Our target is an NlpC/P60 domain-containing protein from the Pseudomonadaceae. Here is its sequence: MKKLLASFLLGGSLLLGVNVDAAASYRIYLQKDITPSTTQAVVDRAMSALGTPYRWGGSTLGKGFDCSGLVKYAFGDVDDLDLPRTSRELSRFDGPKVSRSKLKPGDLLFFKIRGRSVDHVAIYVGEGRFIHAPRRGAKVRIDRLSNRYWQKHFQLARRVVPAETQLAAK

We start from this 69-residue minibinder: MDLEEFEDKIIDFMEKNGFDPKKPSEEFYESLQNQEFVDDLKKYFGDDFEGAKDYMIYMVDPDYYDRNQ

Structure prediction before any mutation:
């Protein structure tokens, strides 16, 4: 659409804030607005599941989700990533543990509901919020880490697809 | 025991004690201060007692702790 080019020229410079030269800045503006990161795609897929009923053993929009089924669904389009099906196995999956102060969207949050071992998983979506399929009779919803129940039962976080992986592929 | 079995056990305990696991009630909150009820809960859940108590409160009202502060 030729009509969209004018809006990029007017708004792009404020969003970037970092320029090396005029030509590089222009290409960064155009590229950044068009292509979401792998992490953004995971979060967008998870968010599209809001309101889907909880279903034990479920991992699709049509069937419904349990907690780790939502994770498997959200990461389903990430190439070369074969995530295990259970929350406990996910909590031990390869990838760095992430401190609470360094959480980024797409990080997996693990909880001990019973208190003995990891038995629940959610996807961090930013600003202290996470999306999950919480329990039978509920729907996929957003909750907050500031909620004292979730704070008390929080165990650890893992980054299975770090947001910088695409930029820091070294 | 997986989390589904744990939840079933909690629902069973609540219903046997006359409580709706989906709705808060003054009687439910008062029972958490009753030693006989707490002792029954500890017997039923053993080492899972604290998790079961917290989960019951969450089940009846997910926002309880945020609203009652």
């Amino acid at each position: 659409m030729k009509k969209l080019l004018a809006s990029f020229l007017l708004g792009g410079s404020l969003l970037l804030g970092v320029n090396v030269d005029a030509a590089a800045s222009y290409r960064i503006y155009l590229q950044k607005d068009i292509t979401p990161s792998t992490t953004q795609a995971v979060v967008d897929r998870a968010m599209s599941a809001l309101g889907t009923p909880y279903r034990w053993g479920g991992s699709t929009l049509g069937k419904g989700f349990d907690c780790s089924g939502l994770v498997k669904y959200a990461f389903g389009d990430v190439d070369d990533l074969d995530l295990p099906r259970t929350s406990r196995e996910l909590s031990r999956f390869d990838g760095p543990k992430v401190s609470r102060s360094k959480l980024k969207p797409g990080d997996l949050l693990f909880f001990k509901i019973r208190g003995r071992s990891v038995d629940h998983v959610a996807i961090y979506v930013g600003e202290g919020r996470f999306i999950h399929a919480p329990r039978r009779g509920a729907k996929v919803r957003i909750d907050r880490l500031s909620n004292r129940y979730w704070q008390k039962h929080f165990q650890l976080a893992r980054r299975v697809v770090p947001a910088e992986t695409q930029l820091a592929a070294k | 025991m997986d989390l589904e079995e744990f939840e079933d056990k909690i629902i069973d305990f609540m219903e046997k004690n006359g409580f709706d696991p989906k709705k808060p009630s003054e009687e439910f909150y008062e029972s958490l201060q009753n030693q006989e009820f707490v002792d029954d809960l500890k017997k039923y859940f053993g080492d899972d007692f604290e998790g079961a108590k917290d989960y019951m409160i969450y089940m009846v009202d997910p926002d309880y702790y945020d609203r009652n502060q």

The site on the target is rich in arginine. Its loops present Arg114, Arg116, Arg135 and Arg136, along with Tyr54, Trp56 and Ile113. A strand supplies Arg141, and a helical stretch adds Arg148, Tyr149, Trp150, Lys152 and His153.

Every structure and every change in binding here is computed, not measured. Each trial swaps residues in the best binder so far, which we call the template.

## Trial 1: Glu4

We begin with lysine in place of Glu4, which sits in the binder's first helix, leans on the target's Trp56 and forms a salt bridge with its Arg136. The predicted call on binding: unchanged relative to the template, which we keep. Lysine still touches Trp56 but brings a positive charge near Arg136, so that bridge seems dispensable.

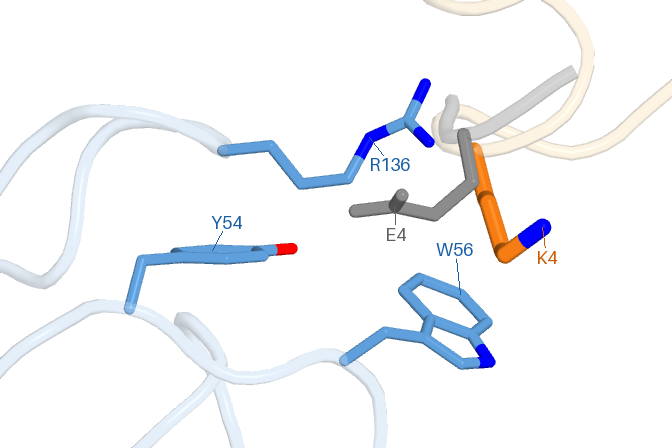
Lysine (orange) in place of Glu4 (gray), with the target's Tyr54, Trp56 and Arg136 (blue). These views use one predicted model apiece and draw its polar contacts as dashes; only those that persist from model to model count as bonds in the text.

## Trial 2: Asp54

Next comes phenylalanine in place of Asp54, in the fourth helix. The aspartate nestles against the target's Tyr149, pairs with Lys152 and hydrogen-bonds to His153. The change is predicted to hurt binding badly. No reliable bound arrangement emerges, probably because a bulky ring cannot replace those polar interactions.

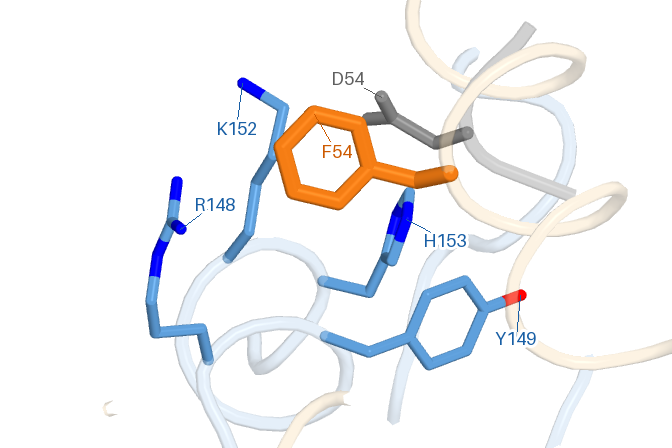
Phenylalanine in place of Asp54, with the target's Tyr149, Lys152 and His153.

## Trial 3: Pro62

Now consider glutamate in place of Pro62, a loop residue that only grazes the target's Arg141 and Asn147. So, variant versus template: the variant is predicted to bind tighter, and becomes our template. Glu62 forms salt bridges with the target's Arg135 and Arg141, which plausibly outweigh the loss of the bridge between binder Glu4 and target Arg136.

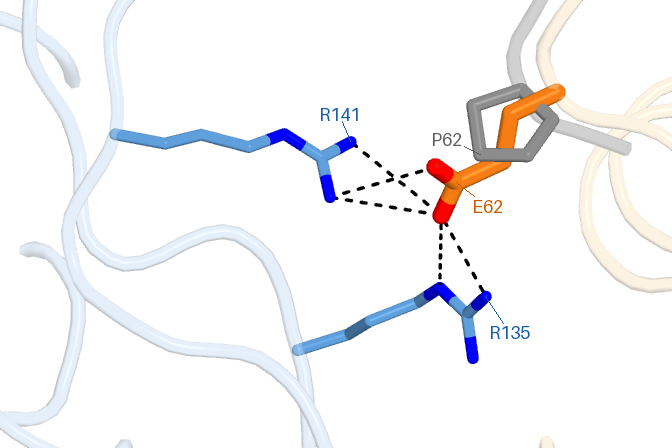
Glutamate in place of Pro62, with the target's Arg135 and Arg141.

## Trial 4: Asp54

We try glutamate in place of Asp54, lengthening the acid that meets the target's Tyr149, Lys152 and His153. The status of this swap: predicted affinity diminished. Glutamate keeps the salt bridge and hydrogen bond but no longer rests on Tyr149, while the target's Arg136 trades binder Glu7 for Glu4. Length apparently matters here as well as charge.

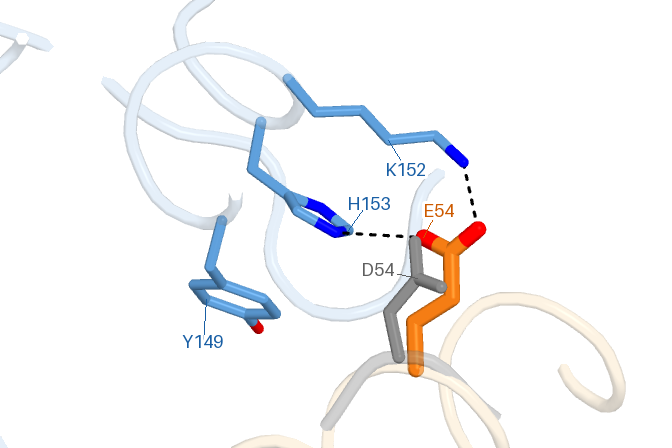
Glutamate in place of Asp54, with the target's Tyr149, Lys152 and His153.

## Trial 5: Glu4 and Ile11

The first helix receives lysine in place of Glu4, which touches the target's Trp56, and tryptophan in place of Ile11, which hardly reaches its Arg136. Put simply, the pair is predicted to make the binder stick more tightly, and both swaps go forward.

Lys4 stays on Trp56, and Trp11 lies against the target's Arg136 and Gly137. Binder Glu7 exchanges its salt bridges for a hydrogen bond to the Arg136 backbone, binder Tyr55 meets target Arg135, and binder Asp2 leaves Trp56. A broad ring suits arginine's flat face, making tryptophan the likelier contributor, though neither swap is tested alone on this template.

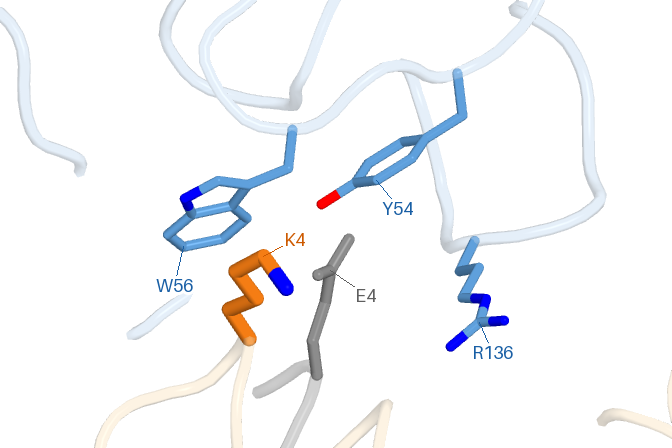
Lysine in place of Glu4, with the target's Tyr54, Trp56 and Arg136.

## Trial 6: Leu3 and Met59

Here we have lysine in place of Leu3 and proline in place of Met59. The leucine contacts the target's Trp56, Ile113 and Asp119, and the methionine its Arg135. The computed call on binding: greatly weakened, with no dependable placement on the target. Lysine may be costly to bury, and proline may disrupt the fourth helix, but we cannot separate their effects.

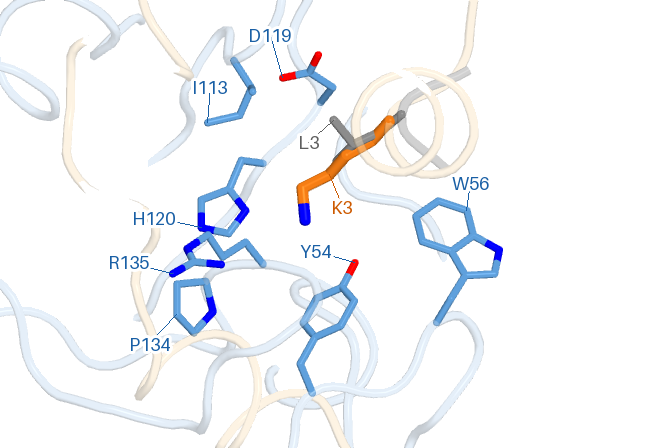
Lysine in place of Leu3, laid onto the template's pose near the target's Trp56, Ile113 and Asp119.

## Trial 7: Asp2

Near the binder's amino terminus, we put asparagine in place of Asp2, which just brushes the target's Arg114. This change hurts predicted binding severely, and the complex becomes uncertain. Losing negative charge near an arginine could matter, but such a faint contact does not explain so large an effect.

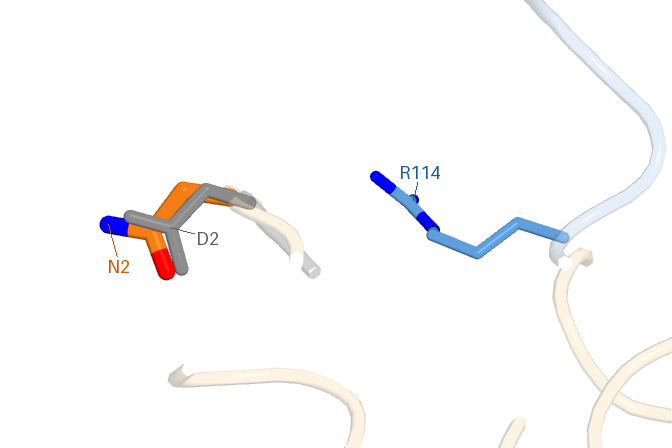
Asparagine in place of Asp2, laid onto the template's pose near the target's Arg114.

## Trial 8: Leu3

Next is histidine in place of Leu3, the first-helix residue against the target's Trp56, Ile113 and Asp119. Set against the template, the variant is predicted to bind tighter, so we carry it forward. His3 keeps only the Ile113 contact. Elsewhere, binder Glu7 settles against target Arg136, and binder Glu62 gains a backbone hydrogen bond with target Asn147. The benefit may come from a subtle reseating of the binder.

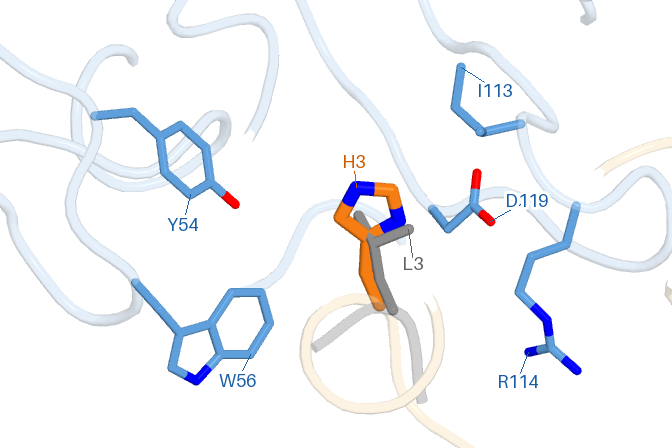
Histidine in place of Leu3, with the target's Trp56, Ile113 and Asp119.

## Trial 9: Lys4

We try arginine in place of Lys4, which rests on the target's Trp56. Its status: computed affinity diminished versus the template. Arginine keeps that contact, so nothing local explains the loss. Farther away, binder Glu62 now approaches the target's Asp143, and the acids may repel.

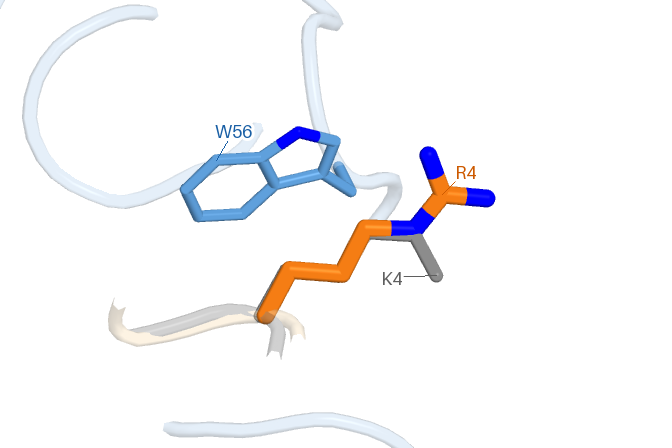
Arginine in place of Lys4, with the target's Trp56.

## Trial 10: Phe6 and Asp66

This trial combines methionine in place of Phe6 with glutamate in place of Asp66. The first-helix ring lies against the target's Arg114, and the loop aspartate hydrogen-bonds to the backbone of its Arg148. Put simply, the binder is expected to stick far less tightly. It finds no convincing position, which could reflect the missing ring, the longer acid, or both.

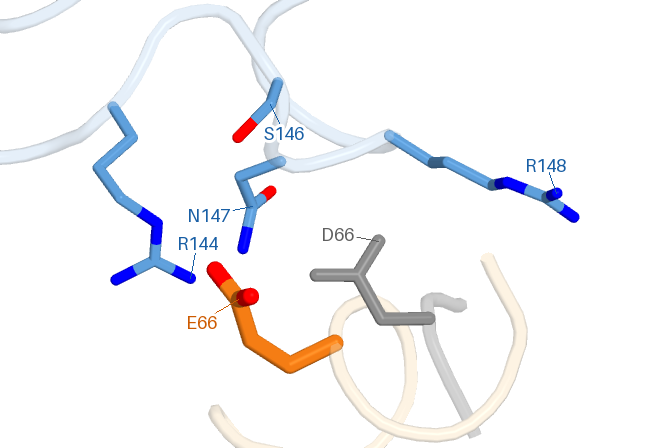
Glutamate in place of Asp66, laid onto the template's pose near the target's Asn147 and Arg148.

## Trial 11: Asp47

Now we put glutamate in place of Asp47, a loop residue that leans on the target's Arg116 and forms a salt bridge with it. The predicted call: binding greatly weakened. The complex is too uncertain to read, but since the charge is preserved, the loop may depend on aspartate's shorter reach.

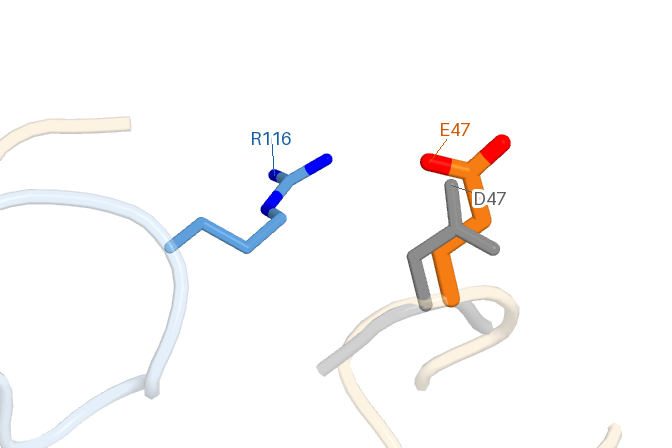
Glutamate in place of Asp47, laid onto the template's pose near the target's Arg116.

## Trial 12: Tyr58 and Tyr65

Consider arginine in place of Tyr58 and valine in place of Tyr65. From the fourth helix, Tyr58 contacts the target's Tyr149 and Trp150 and hydrogen-bonds to Arg141 and Trp150. From a loop, Tyr65 touches the target's Arg148 and Tyr149. The change is about neutral for predicted binding, and the template stays.

Arg58 still lies along Tyr149 and Trp150, although near the target's positive Arg135 and Arg141, while Val65 makes no lasting contact. Binder Met59 gains contact with Arg135, but binder Asp47, Asp48 and Glu62 lose some of theirs. The contacts do not readily explain this tolerance.

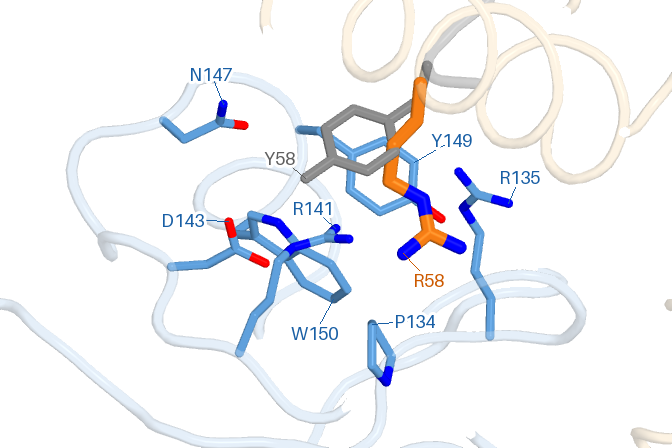
Arginine in place of Tyr58, with the target's Arg135, Arg141, Tyr149 and Trp150.

## Trial 13: Asp54

We try tyrosine in place of Asp54, which still engages the target's Tyr149, Lys152 and His153. So, variant versus template: the variant is predicted to bind far more weakly, with no trustworthy fit. A hydroxyl apparently cannot make a large ring substitute for a small acid.

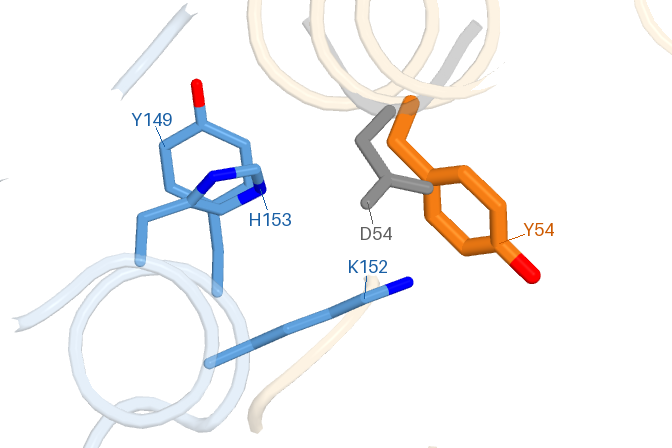
Tyrosine in place of Asp54, laid onto the template's pose near the target's Tyr149, Lys152 and His153.

## Trial 14: Tyr55

One residue along, we put glutamine in place of Tyr55, whose ring rests against the target's Ile113 and Arg135. The status here: predicted affinity sharply diminished. No clear binding mode remains, perhaps because glutamine lacks the broad surface to cover those side chains.

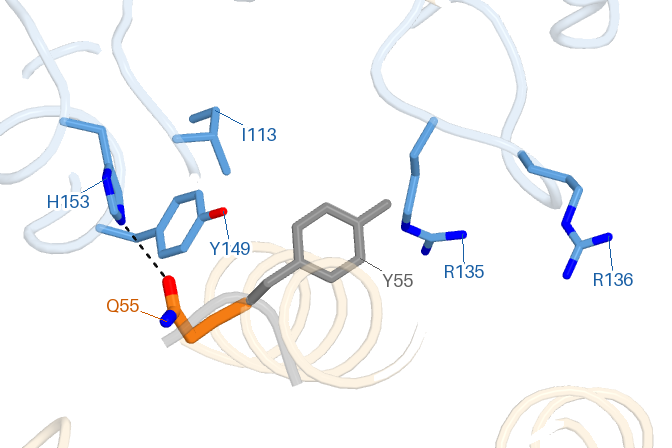
Glutamine in place of Tyr55, with the target's Ile113, Arg135 and Tyr149.

## Trial 15: His3 and Trp11

Next come leucine in place of His3, which touches the target's Ile113, and tyrosine in place of Trp11, which covers its Arg136 and Gly137. Put simply, the binder is predicted to stick much less tightly, and cannot be placed with confidence. An earlier template differs from this variant only in having Trp11 and does form a defined interface, which suggests that the larger ring matters.

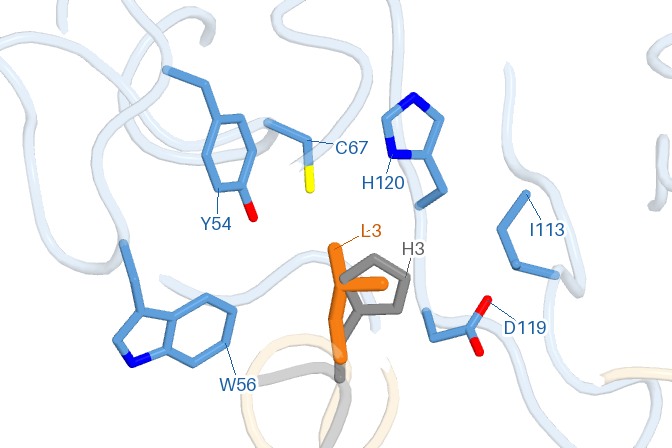
Leucine in place of His3, laid onto the template's pose near the target's Trp56, Ile113 and Asp119.

## Trial 16: Gly51

In the fourth helix, we put proline in place of Gly51, which skims the target's Ile113 and Arg114. The modelled call on binding: greatly weakened. Proline reaches Arg114, but binder Asp47 and Asp54 lose their packing against the target's Arg116 and His153, respectively. Lacking a backbone amide hydrogen, proline may distort the helix and shift these acids.

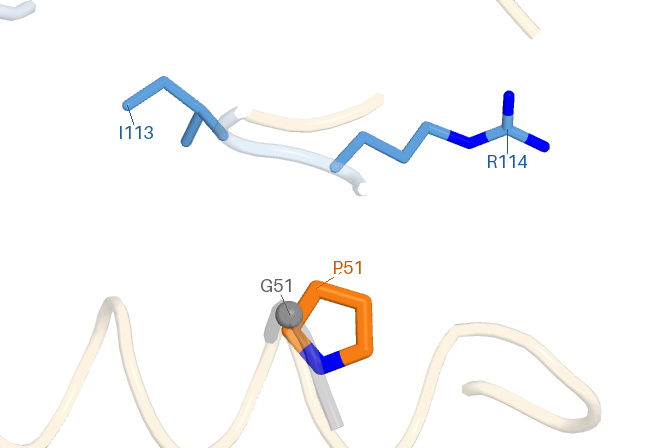
Proline in place of Gly51, with the target's Ile113 and Arg114.

## Trial 17: Met1 and Phe6

We pair phenylalanine in place of Met1 with tyrosine in place of Phe6. Both old residues engage the target's Arg114, Met1 through a backbone hydrogen bond and Phe6 through its ring. The change is predicted to hurt binding badly.

Tyr6 stays on Arg114, but Phe1 has no steady partner. Binder His3 also leaves target Ile113, and binder Asp47 loses its bridge to target Arg116. This edge of the interface seems to loosen, though either swap could be responsible.

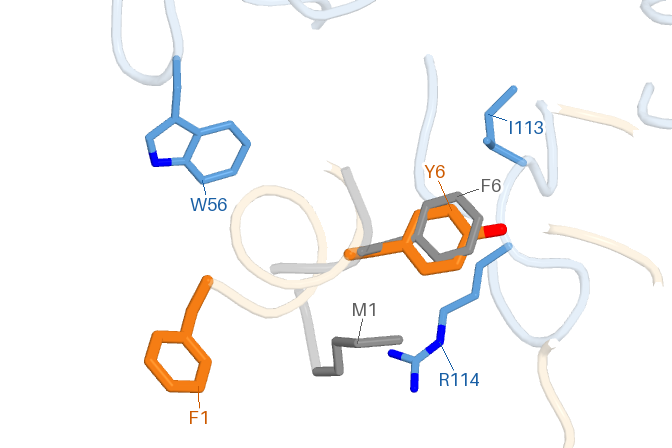
Tyrosine in place of Phe6 and phenylalanine in place of Met1, with the target's Trp56, Ile113 and Arg114.

## Trial 18: Asp54

Now take asparagine in place of Asp54, setting an amide where the acid meets the target's Tyr149, Lys152 and His153. Compared with the template, the variant is expected to bind far more weakly, and no reliable complex emerges. Because the size hardly changes, the negative charge facing Lys152 looks important.

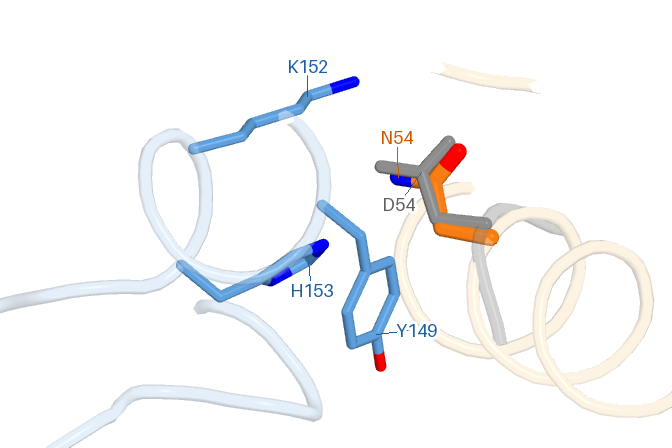
Asparagine in place of Asp54, laid onto the template's pose near the target's Tyr149, Lys152 and His153.

## Trial 19: Asp47 and Glu62

In the binder's loops, we put asparagine in place of Asp47 and serine in place of Glu62. The aspartate pairs with the target's Arg116, and the glutamate with its Arg135 and Arg141. The status of this pair: predicted affinity diminished.

Asn47 scarcely reaches Arg116, and Ser62 keeps only the backbone hydrogen bond with target Asn147. A new bridge from binder Asp63 to target Arg144 apparently cannot make up for those lost, and we cannot divide the cost between the swaps.

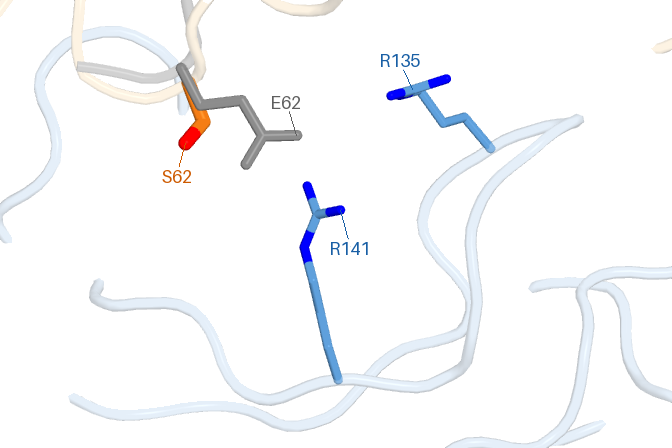
Serine in place of Glu62, with the target's Arg135 and Arg141.

## What this target wants

The best design overall is the template from trial 8: MDHKEFEDKIWDFMEKNGFDPKKPSEEFYESLQNQEFVDDLKKYFGDDFEGAKDYMIYMVDEDYYDRNQ

It carries histidine in place of Leu3, lysine in place of Glu4, tryptophan in place of Ile11 and glutamate in place of Pro62. It is predicted to bind far better than the start, with a confidently modelled interface.

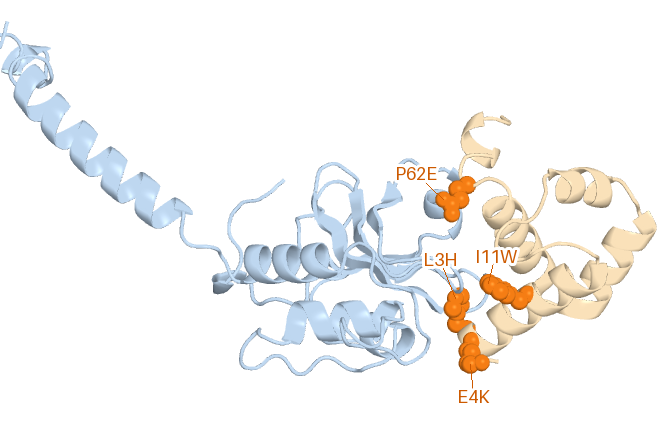
The whole final complex, with the target pale blue, the binder pale orange and side chains that differ from the start as orange spheres.

The predictions favor well-placed acids facing the target's positive side chains. Binder Asp47 and Asp48 serve the target loop bearing Arg114 and Arg116, binder Asp8 meets Arg136, and binder Glu62 reaches Arg135 and Arg141. Opposite the target's Lys152 and His153, binder position 54 appears to need both a short side chain and a negative charge.

They also favor rings against the target's arginines and Ile113: binder Trp11 on Arg136, Phe6 on Arg114, His3 on Ile113, and Tyr55 across Ile113 and Arg135. Beside the target's Trp56, lysine fares better than arginine at binder position 4. Binder positions 58 and 65 look more forgiving, on the evidence of one combined trial.

Finally, the predictions argue against lengthening the binder's Asp47 or Asp54, neutralizing Asp2 or Asp54, shrinking Trp11 or Tyr55, and putting proline into the fourth helix. For this target, they favor complementary charge delivered at a suitable reach, supported by broad aromatic contacts.